Researcher: An arginine on a loop of the target, a glyoxalase from Rhodocytophaga, is contacted by both chains of our antibody Fv.

The target sequence is: MSRDSQLLNVRPTLHIDSESALPEEQFQNQTLRPILKLQNDLLLVIFESFLAEKSIHFERLTAFQQRVSIENAIKKDLPVRHTLIGCIMGLLTKAEYETFLANRLAYNKRLTALIISRLTDQLVKAQ

The starting design is: VH: EVKLLESGGGLVKPGGSLKLSCTASGITISKNEMSWVRQIPEKRLEWVASILQLGFKNYPDSVAGRFTISRDNVRNILYLQMSSLRSEDTALYYCARSFEGGYWGQGTLVTVSS VL: DIVMTQAAFSNPVTLGTSASISCRSTKSLLSRSGKTQLYWYLQKPGQSPQLLIYQLSKLFSGVPNRFSSSGSGTDFTLRISRVEAEDVGVYYCAQGLDPSQTFGGGTKLEIK

Co-folded model of the target and the binder:
């Protein structure tokens, strides 16, 4: 069984209405979101390890400060950004990677936003 | 060895302003959560400001809008700018490294009296 | 704010025996990382507070191992085995969970 077939087999099935006309949204919903769900626990561990390495006591931050910290880490801290993005891109098939490269700026922006949203929804405290 | 030394305390009238300084050696202020904590003699400890490694600042409601914590990372100095001072702000003010660091200065006395 | 509650005085103890000091919080101090953010300080007469114990049970550098601390998410106890004269002072618990720091009112250790 090929690498690409194995990667497709391990992904969760998401039931997202993707009757969108936009190819980028279809790729996001059919490819990126399933991989993000598959990798969810690892993304959390990577981010929590980043916090520990920086001696950031995340629970001592307000909800606003927590949100800003996640955004700044993903957008501006190159080592953690590359690790998190790499965890998702490393699970693309060769064809999916070619699709990504064909519109790299747009897909990088979408992936960055999806990672931020996923971490924020799970880590930022209410209120 | 870690040393924290506060200065800038004194007598000031209600409504006045005062700026406290804390010089640090043995630690880098910008790499630590730093706090100001005050104490009326033989009474409770009251936290009044923190500045975190990332530069976020936190204050209790009792001093929010009147006190500002800041730091000079080149000179390794922590500051507390106090304004609109009230008699209830009279206390010994400690500079402290928060959390596991546990280091406190010896305090500088601020007296707010007419 | 998380309120930290202590009795103002411990039961008087004889030198060389053990003492216990209690602290209660209005909210669990167990953080998302699995660490309990409870701190103990000693303020000896005329001195600034000094850290004894951090994150519930970890001894700060230079603190004798006759000090120990345990507890649940809201109820905490500092124990001092073989109390010495130098242990006299006021003991404060504090929480490090919230952005604000809150301290207990302090418990004065008394020697018979």
């Amino acid at each position: 069984m090929s690498r690409d077939s194995q990667l497709l087999n391990v992904r969760p099935t998401l039931h997202i209405d993707s009757e969108s006309a936009l190819p980028e949204e279809q790729f996001q919903n059919q490819t990126l979101r399933p991989i993000l769900k598959l990798q969810n626990d690892l993304l959390l561990v990577i981010f929590e390890s980043f916090l520990a390495e920086k001696s950031i006591h995340f629970e001592r931050l307000t909800a606003f400060q927590q949100r800003v910290s996640i955004e700044n880490a993903i957008k501006k801290d190159l080592p953690v950004r590359h690790t998190l993005i790499g965890c998702i891109m490393g699970l693309l098939t060769k064809a999916e990677y070619e699709t990504f490269l064909a519109n790299r700026l747009a897909y990088n922006k979408r992936l960055t936003a999806l990672i931020i949203s996923r971490l924020t929804d799970q880590l930022v405290k209410a209120q | 060895e870690v040393k924290l030394l506060e200065s800038g305390g004194g007598l000031v009238k209600p409504g006045g302003s005062l700026k406290l300084s804390c010089t640090a050696s043995g630690i880098t202020i910008s790499k630590n959560e730093m706090s100001w904590v005050r104490q009326i003699p033989e009474k409770r400890l009251e936290w009044v400001a923190s500045i975190l490694q990332l530069g976020f600042k936190n204050y209790p409601d009792s001093v929010a809008g009147r006190f500002t914590i800041s730091r000079d990372n080149v000179r390794n100095i922590l500051y507390l700018q106090m304004s609109s001072l009230r008699s209830e702000d009279t206390a010994l003010y400690y500079c402290a490294r928060s959390f596991e660091g546990g280091y406190w200065g010896q305090g500088t006395l601020v007296t707010v009296s007419s | 704010d998380i309120v930290m509650t202590q009795a103002a005085f411990s039961n008087p103890v004889t030198l060389g025996t053990s003492a216990s000091i209690s602290c209660r919080s209005t909210k669990s101090l167990l953080s998302r990382s699995g660490k309990t953010q409870l701190y103990w300080y000693l303020q000896k007469p005329g001195q600034s507070p000094q850290l004894l114990i951090y994150q519930l049970s970890k001894l700060f550098s230079g603190v004798p191992n006759r000090f120990s601390s345990s507890g649940s998410g809201t109820d905490f106890t500092l124990r001092i085995s073989r109390v010495e004269a130098e242990d006299v002072g006021v003991y404060y618990c504090a929480q490090g969970l919230d952005p604000s720091q809150t301290f207990g009112g302090g418990t004065k250790l008394e020697i018979k």

Numbering runs sequentially along each chain, with HC for the antibody's heavy chain and LC for its light chain. How is that arginine held?

Modeller: Target R60 forms a salt bridge with HC E33, lies against HC F99 and LC P99, and hydrogen-bonds to the CDR-L3 backbone. Nearby, CDR-H2 covers target I56, L61, Q65 and V68, while CDR-L1 reaches target E59. All structures and binding changes here are computed, and none is confirmed by measurement.

Researcher: With that design as the template, what are HC E33→D, HC N58→G and LC D98→S likely to do to binding?

Modeller: Likely diminish it. The variant has no reliable pose, so only the old contacts can guide us. Aspartate keeps the charge of HC E33 but may fall short of target R60, and glycine lacks the amide that bonds to target Q65. LC D98 binds R60 through its backbone, so serine's effect is less obvious.

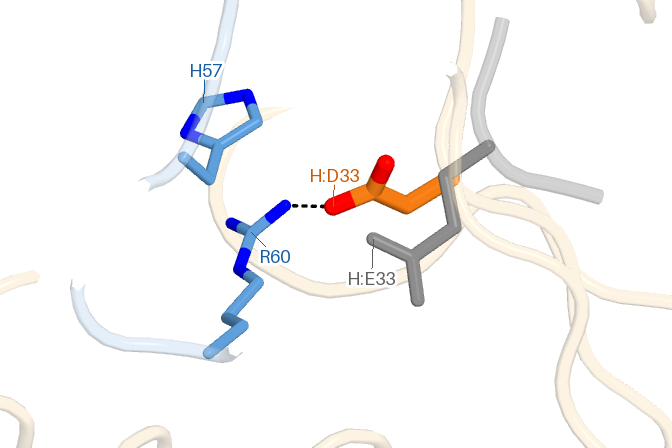
HC E33→D near target H57 and R60, with the old side chain gray, the new one orange and target residues blue. In every panel, a dashed line is a polar contact in that particular model; the text counts only contacts that most of the models share.

Researcher: What happens to binding if we go with HC E33→K, HC L52→W and HC F56→Q?

Modeller: It is predicted to weaken, again without a dependable pose. Lysine would put a positive charge beside target R60. Tryptophan may crowd target L61, where HC L52 sits, and glutamine replaces a ring resting on target L61, Q65 and V68. Any of these could be responsible.

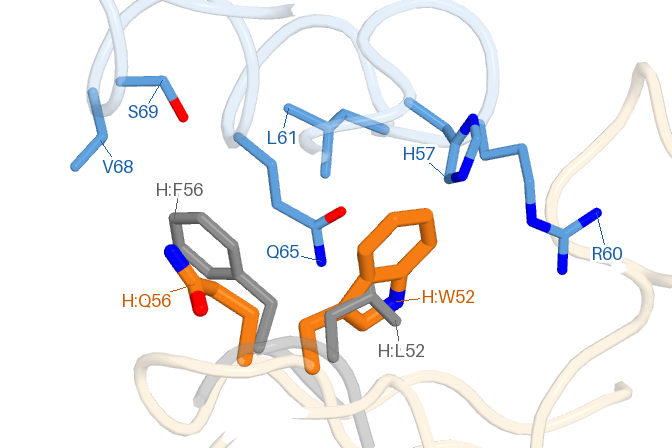
HC F56→Q and HC L52→W laid onto the template's pose, with target H57, R60, L61, Q65, V68 and S69.

Researcher: What is the expected binding outcome of HC F56→L, LC D98→S and LC P99→A?

Modeller: Probably diminished binding, with the placement too uncertain to show new contacts. Leucine is hydrophobic but lacks phenylalanine's broad face. Alanine removes the proline ring that meets target R60 and T62, and with LC D98 also replaced, the loop may present its backbone differently.

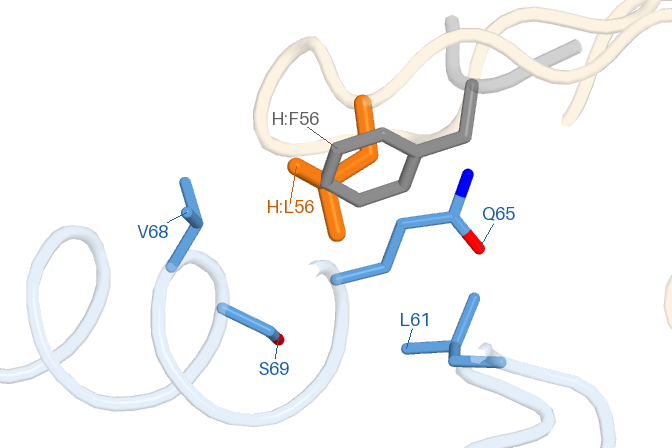
HC F56→L beside target L61, Q65, V68 and S69.

Researcher: Is the variant with HC F56→V, LC S33→G and LC G96→V worse at binding than the template?

Modeller: Yes, it is predicted to be worse, and its pose is unresolved. Valine would cover less of the target helix than HC F56 does. LC S33 and LC G96 make backbone hydrogen bonds to target E59 and R60, respectively, which altered loop flexibility might disturb.

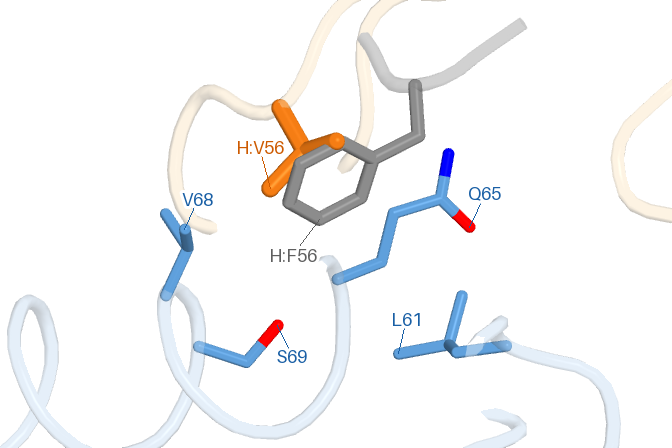
HC F56→V beside target L61, Q65, V68 and S69.

Researcher: What's HC K57→N likely to do to binding?

Modeller: Likely nothing, so the template stays. Lysine and asparagine both only graze target Q65, which suggests this CDR-H2 side chain matters little. The backbone bonds from LC D98 and LC P99 to target R60 disappear from the model without an evident penalty.

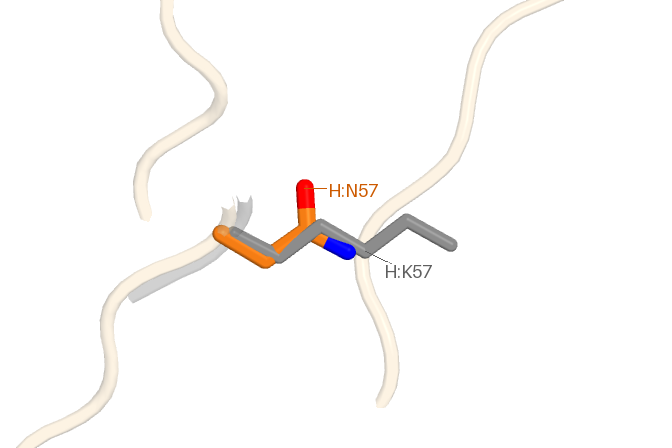
HC K57→N, with no target residue close enough to draw.

Researcher: What happens if we go with LC G96→I and LC P99→V?

Modeller: Predicted binding improves, and this becomes the template. LC I96 trades glycine's backbone bond for side-chain packing on target R60. LC V99 keeps the backbone bond to R60 and the contact with target T62, and LC S100 adds a backbone bond to R60.

CDR-L1 shifts too: LC R32 leaves target Q122 and L123 for a salt bridge with target E48, and LC S33 loses its bond to target E59. This variant alone can't say which substitution helps.

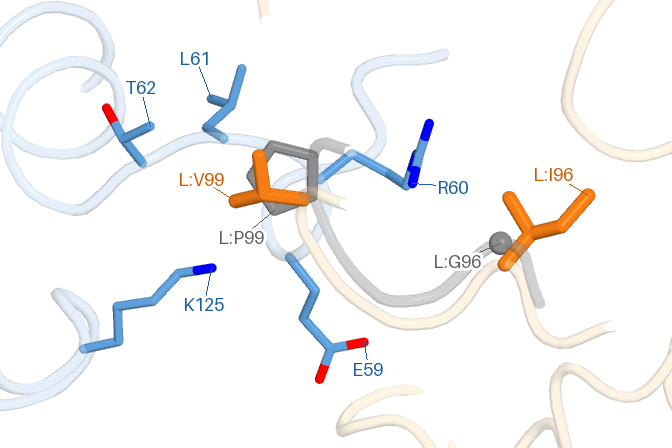
LC P99→V and LC G96→I among target E59, R60, L61, T62 and K125.

Researcher: What is the expected outcome of HC F99→L, LC R32→K and LC D98→G?

Modeller: Probably diminished binding. Leucine preserves the contact HC F99 now makes with target H57. LC K32 keeps the backbone bond to target E59 but loses the packing there and the salt bridge to target E48. LC G98 still bonds to target R60, yet LC V99 and LC S100 no longer do, perhaps because glycine loosens CDR-L3.

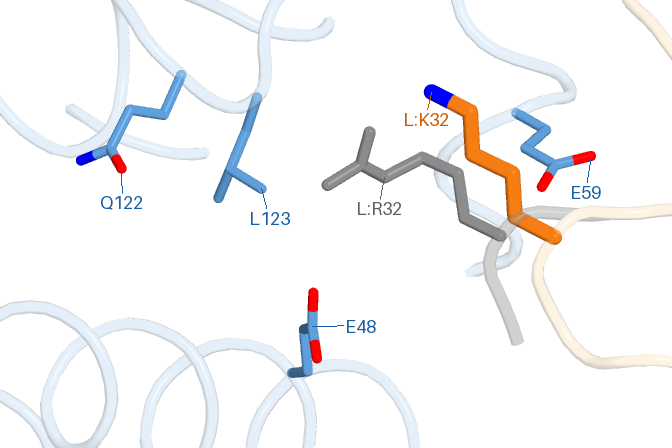
LC R32→K with target E48, E59, Q122 and L123.

Researcher: Is the variant with HC L52→F, HC F99→L and LC R32→K worse than the template?

Modeller: No, it is predicted to be better, and we carry all three substitutions forward. HC F52 reaches target R60 as well as L61, plausibly because a flat ring suits both arginine and leucine. HC Q53 gains a bond to the backbone of target K54, HC L54 meets target N72, and LC S31 bonds to target E59.

These gains apparently outweigh the losses: HC L99 has no stable contact, HC F56 leaves target L61, LC K32 lacks the bridge to target E48, and LC S100 releases R60. Since the previous variant shares two substitutions, the difference points to gaining HC F52, keeping LC D98, or both.

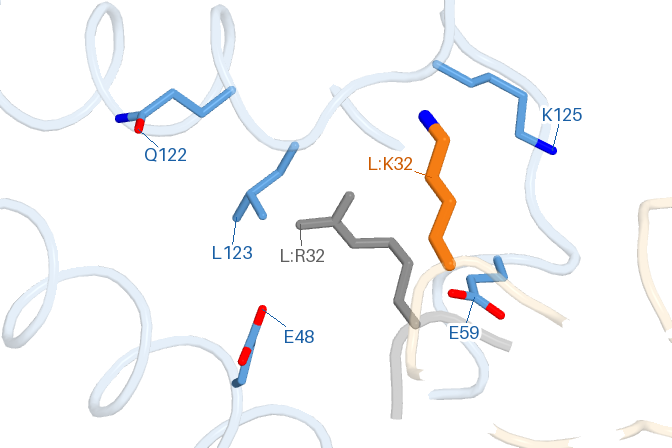
LC R32→K with target E48, E59, Q122, L123 and K125.

Researcher: What's LC I96→G, restoring the original residue, likely to do?

Modeller: Likely enhance binding, which makes this the template. Isoleucine presses on target R60, whereas glycine only brushes E59 and R60. LC S31 now packs against target E59 and LC K32 against target L123, although LC D98 loses a salt bridge to target K125 and LC Q101 eases off R60.

Removing bulk may let the light chain settle more comfortably. It also hints that LC V99 drove the earlier gain, though the surroundings have since changed.

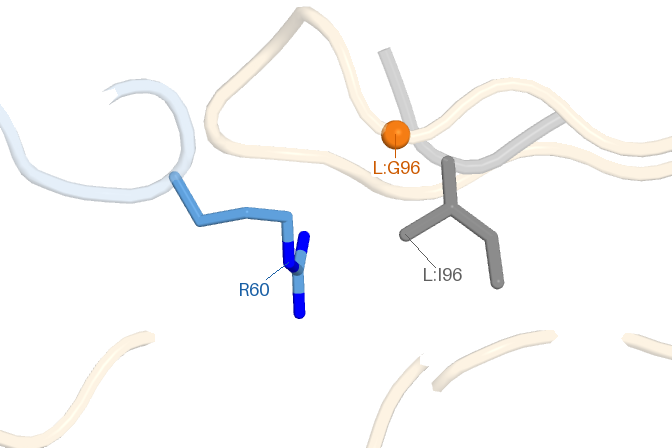
LC I96→G beside target R60.

Researcher: What happens if we go with HC E33→Y, LC S33→R and LC Q101→D?

Modeller: Predicted binding gets much weaker, despite attractive new contacts. LC R33 forms salt bridges with target E48 and E59, and LC D101 forms one with target R60. However, HC Y33 merely packs on target H57 and R60, where glutamate makes a hydrogen bond and a salt bridge, and LC V99 loses its bond to R60. A carboxylate elsewhere may be no replacement for HC E33.

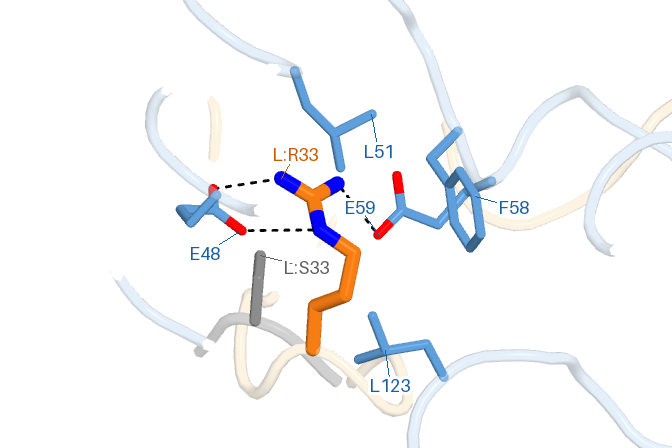
LC S33→R among target E48, L51, F58, E59 and L123.

Researcher: What is the expected outcome of HC F52→Y, HC L99→G and LC L97→G?

Modeller: Probably diminished binding. HC Y52 keeps target L61 but loses R60. Glycine gives up the packing that HC L99 has on target H57 and R60 in this template, while LC 97 remains marginal to target E59. LC G96 gains a backbone bond to R60, but LC D98 and LC V99 lose theirs. The arginine seems less well enclosed.

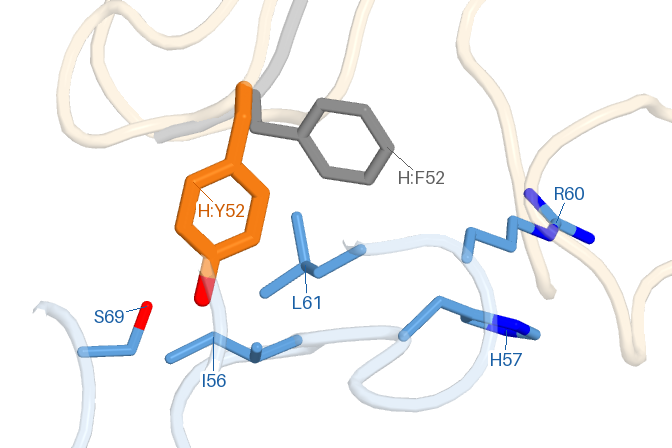
HC F52→Y with target I56, H57, R60, L61 and S69.

Researcher: Is the HC L99→P variant worse than the template?

Modeller: Yes, it is predicted to be far worse. Proline still packs on target H57 and R60, so the local contacts don't explain it. Its constrained backbone may distort CDR-H3 and shift the fit: HC L54 leaves target N72 and HC N58 loses its bond to R60's backbone, although the light chain gains backbone bonds to target E59 and R60.

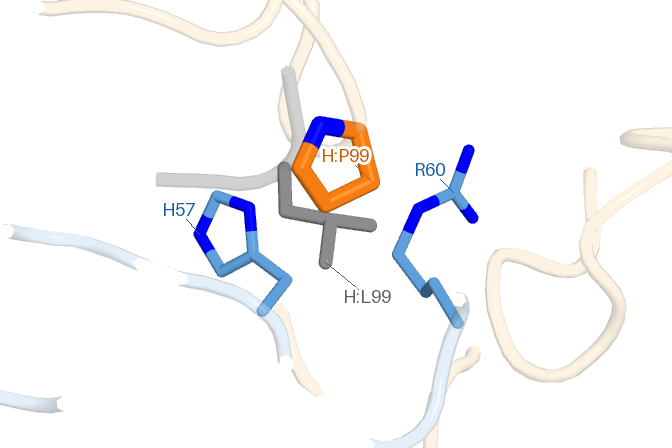
HC L99→P beside target H57 and R60.

Researcher: What are HC S35→W, HC L99→Q and LC D98→W likely to do?

Modeller: Likely diminish binding greatly. Polar HC Q99 retains target H57 but not R60, LC W98 loses the backbone bond to R60, and HC N58 loses its bond there too. HC W35 hardly reaches the arginine, just like serine. The tryptophans may be crowding the antibody's own structure.

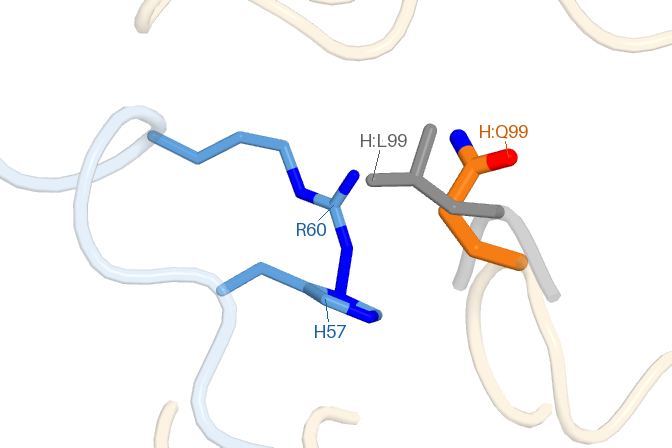
HC L99→Q beside target H57 and R60.

Researcher: What happens with HC N32→T, HC F56→Q and LC D98→K?

Modeller: Predicted binding falls sharply, and no trustworthy pose emerges. HC N32 only skims target S55, so the other substitutions are likelier causes. Glutamine removes the ring lying on target Q65 and V68, and lysine reverses the charge at a position that bonds to the positive target R60.

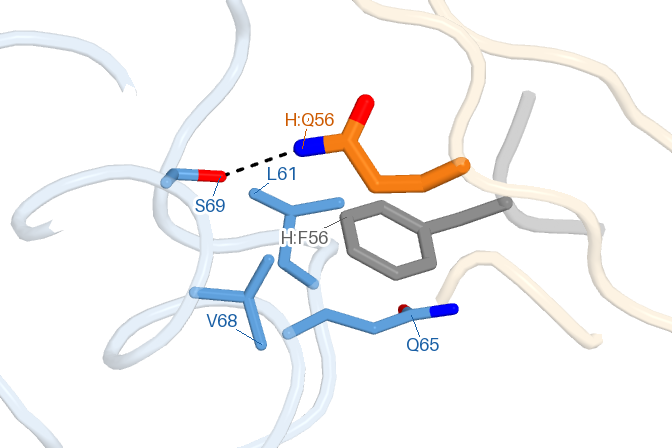
HC F56→Q beside target L61, Q65, V68 and S69.

Researcher: Which design is best overall?

Modeller: The template produced by LC I96→G. It differs from the start by HC L52→F, HC F99→L, LC R32→K and LC P99→V, and is predicted to bind far better, with a confidently modelled interface.

Its sequence is: VH: EVKLLESGGGLVKPGGSLKLSCTASGITISKNEMSWVRQIPEKRLEWVASIFQLGFKNYPDSVAGRFTISRDNVRNILYLQMSSLRSEDTALYYCARSLEGGYWGQGTLVTVSS VL: DIVMTQAAFSNPVTLGTSASISCRSTKSLLSKSGKTQLYWYLQKPGQSPQLLIYQLSKLFSGVPNRFSSSGSGTDFTLRISRVEAEDVGVYYCAQGLDVSQTFGGGTKLEIK

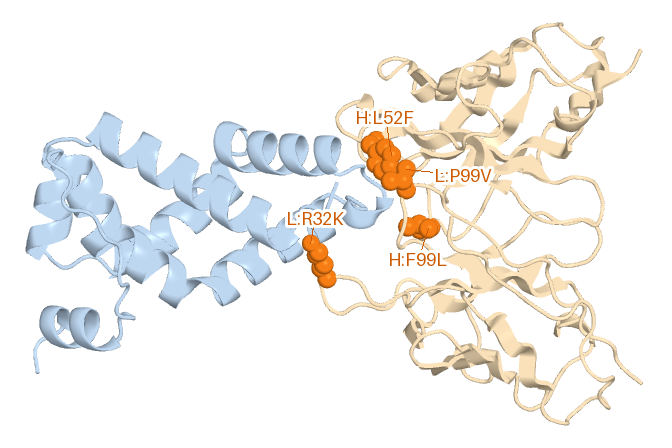
The whole final complex, with the target pale blue, the antibody pale orange and side chains that differ from the start as orange spheres.

Researcher: What does this target want from a binder?

Modeller: The predictions favor enclosing target R60, with a carboxylate at HC 33, hydrophobic walls from HC W47, F52 and L99, and hydrogen bonds from HC S50, HC N58 and the backbone of LC D98 and V99. They prefer glycine to isoleucine at LC 96. On the neighboring target helix, they favor an aromatic ring at HC 56 over Q65 and V68, and leucine at HC 54 against S69 and N72. At the edges, polar HC Q53 suits the target backbone at K54 and S55, and LC S31 suits target E59.

The clearest thing to avoid is proline at HC 99. Every variant replacing HC E33, HC F56 or LC D98 also has weaker predicted binding, though always alongside other substitutions. Extra bulk or new salt bridges look unlikely to pay if they disturb the hold on target R60.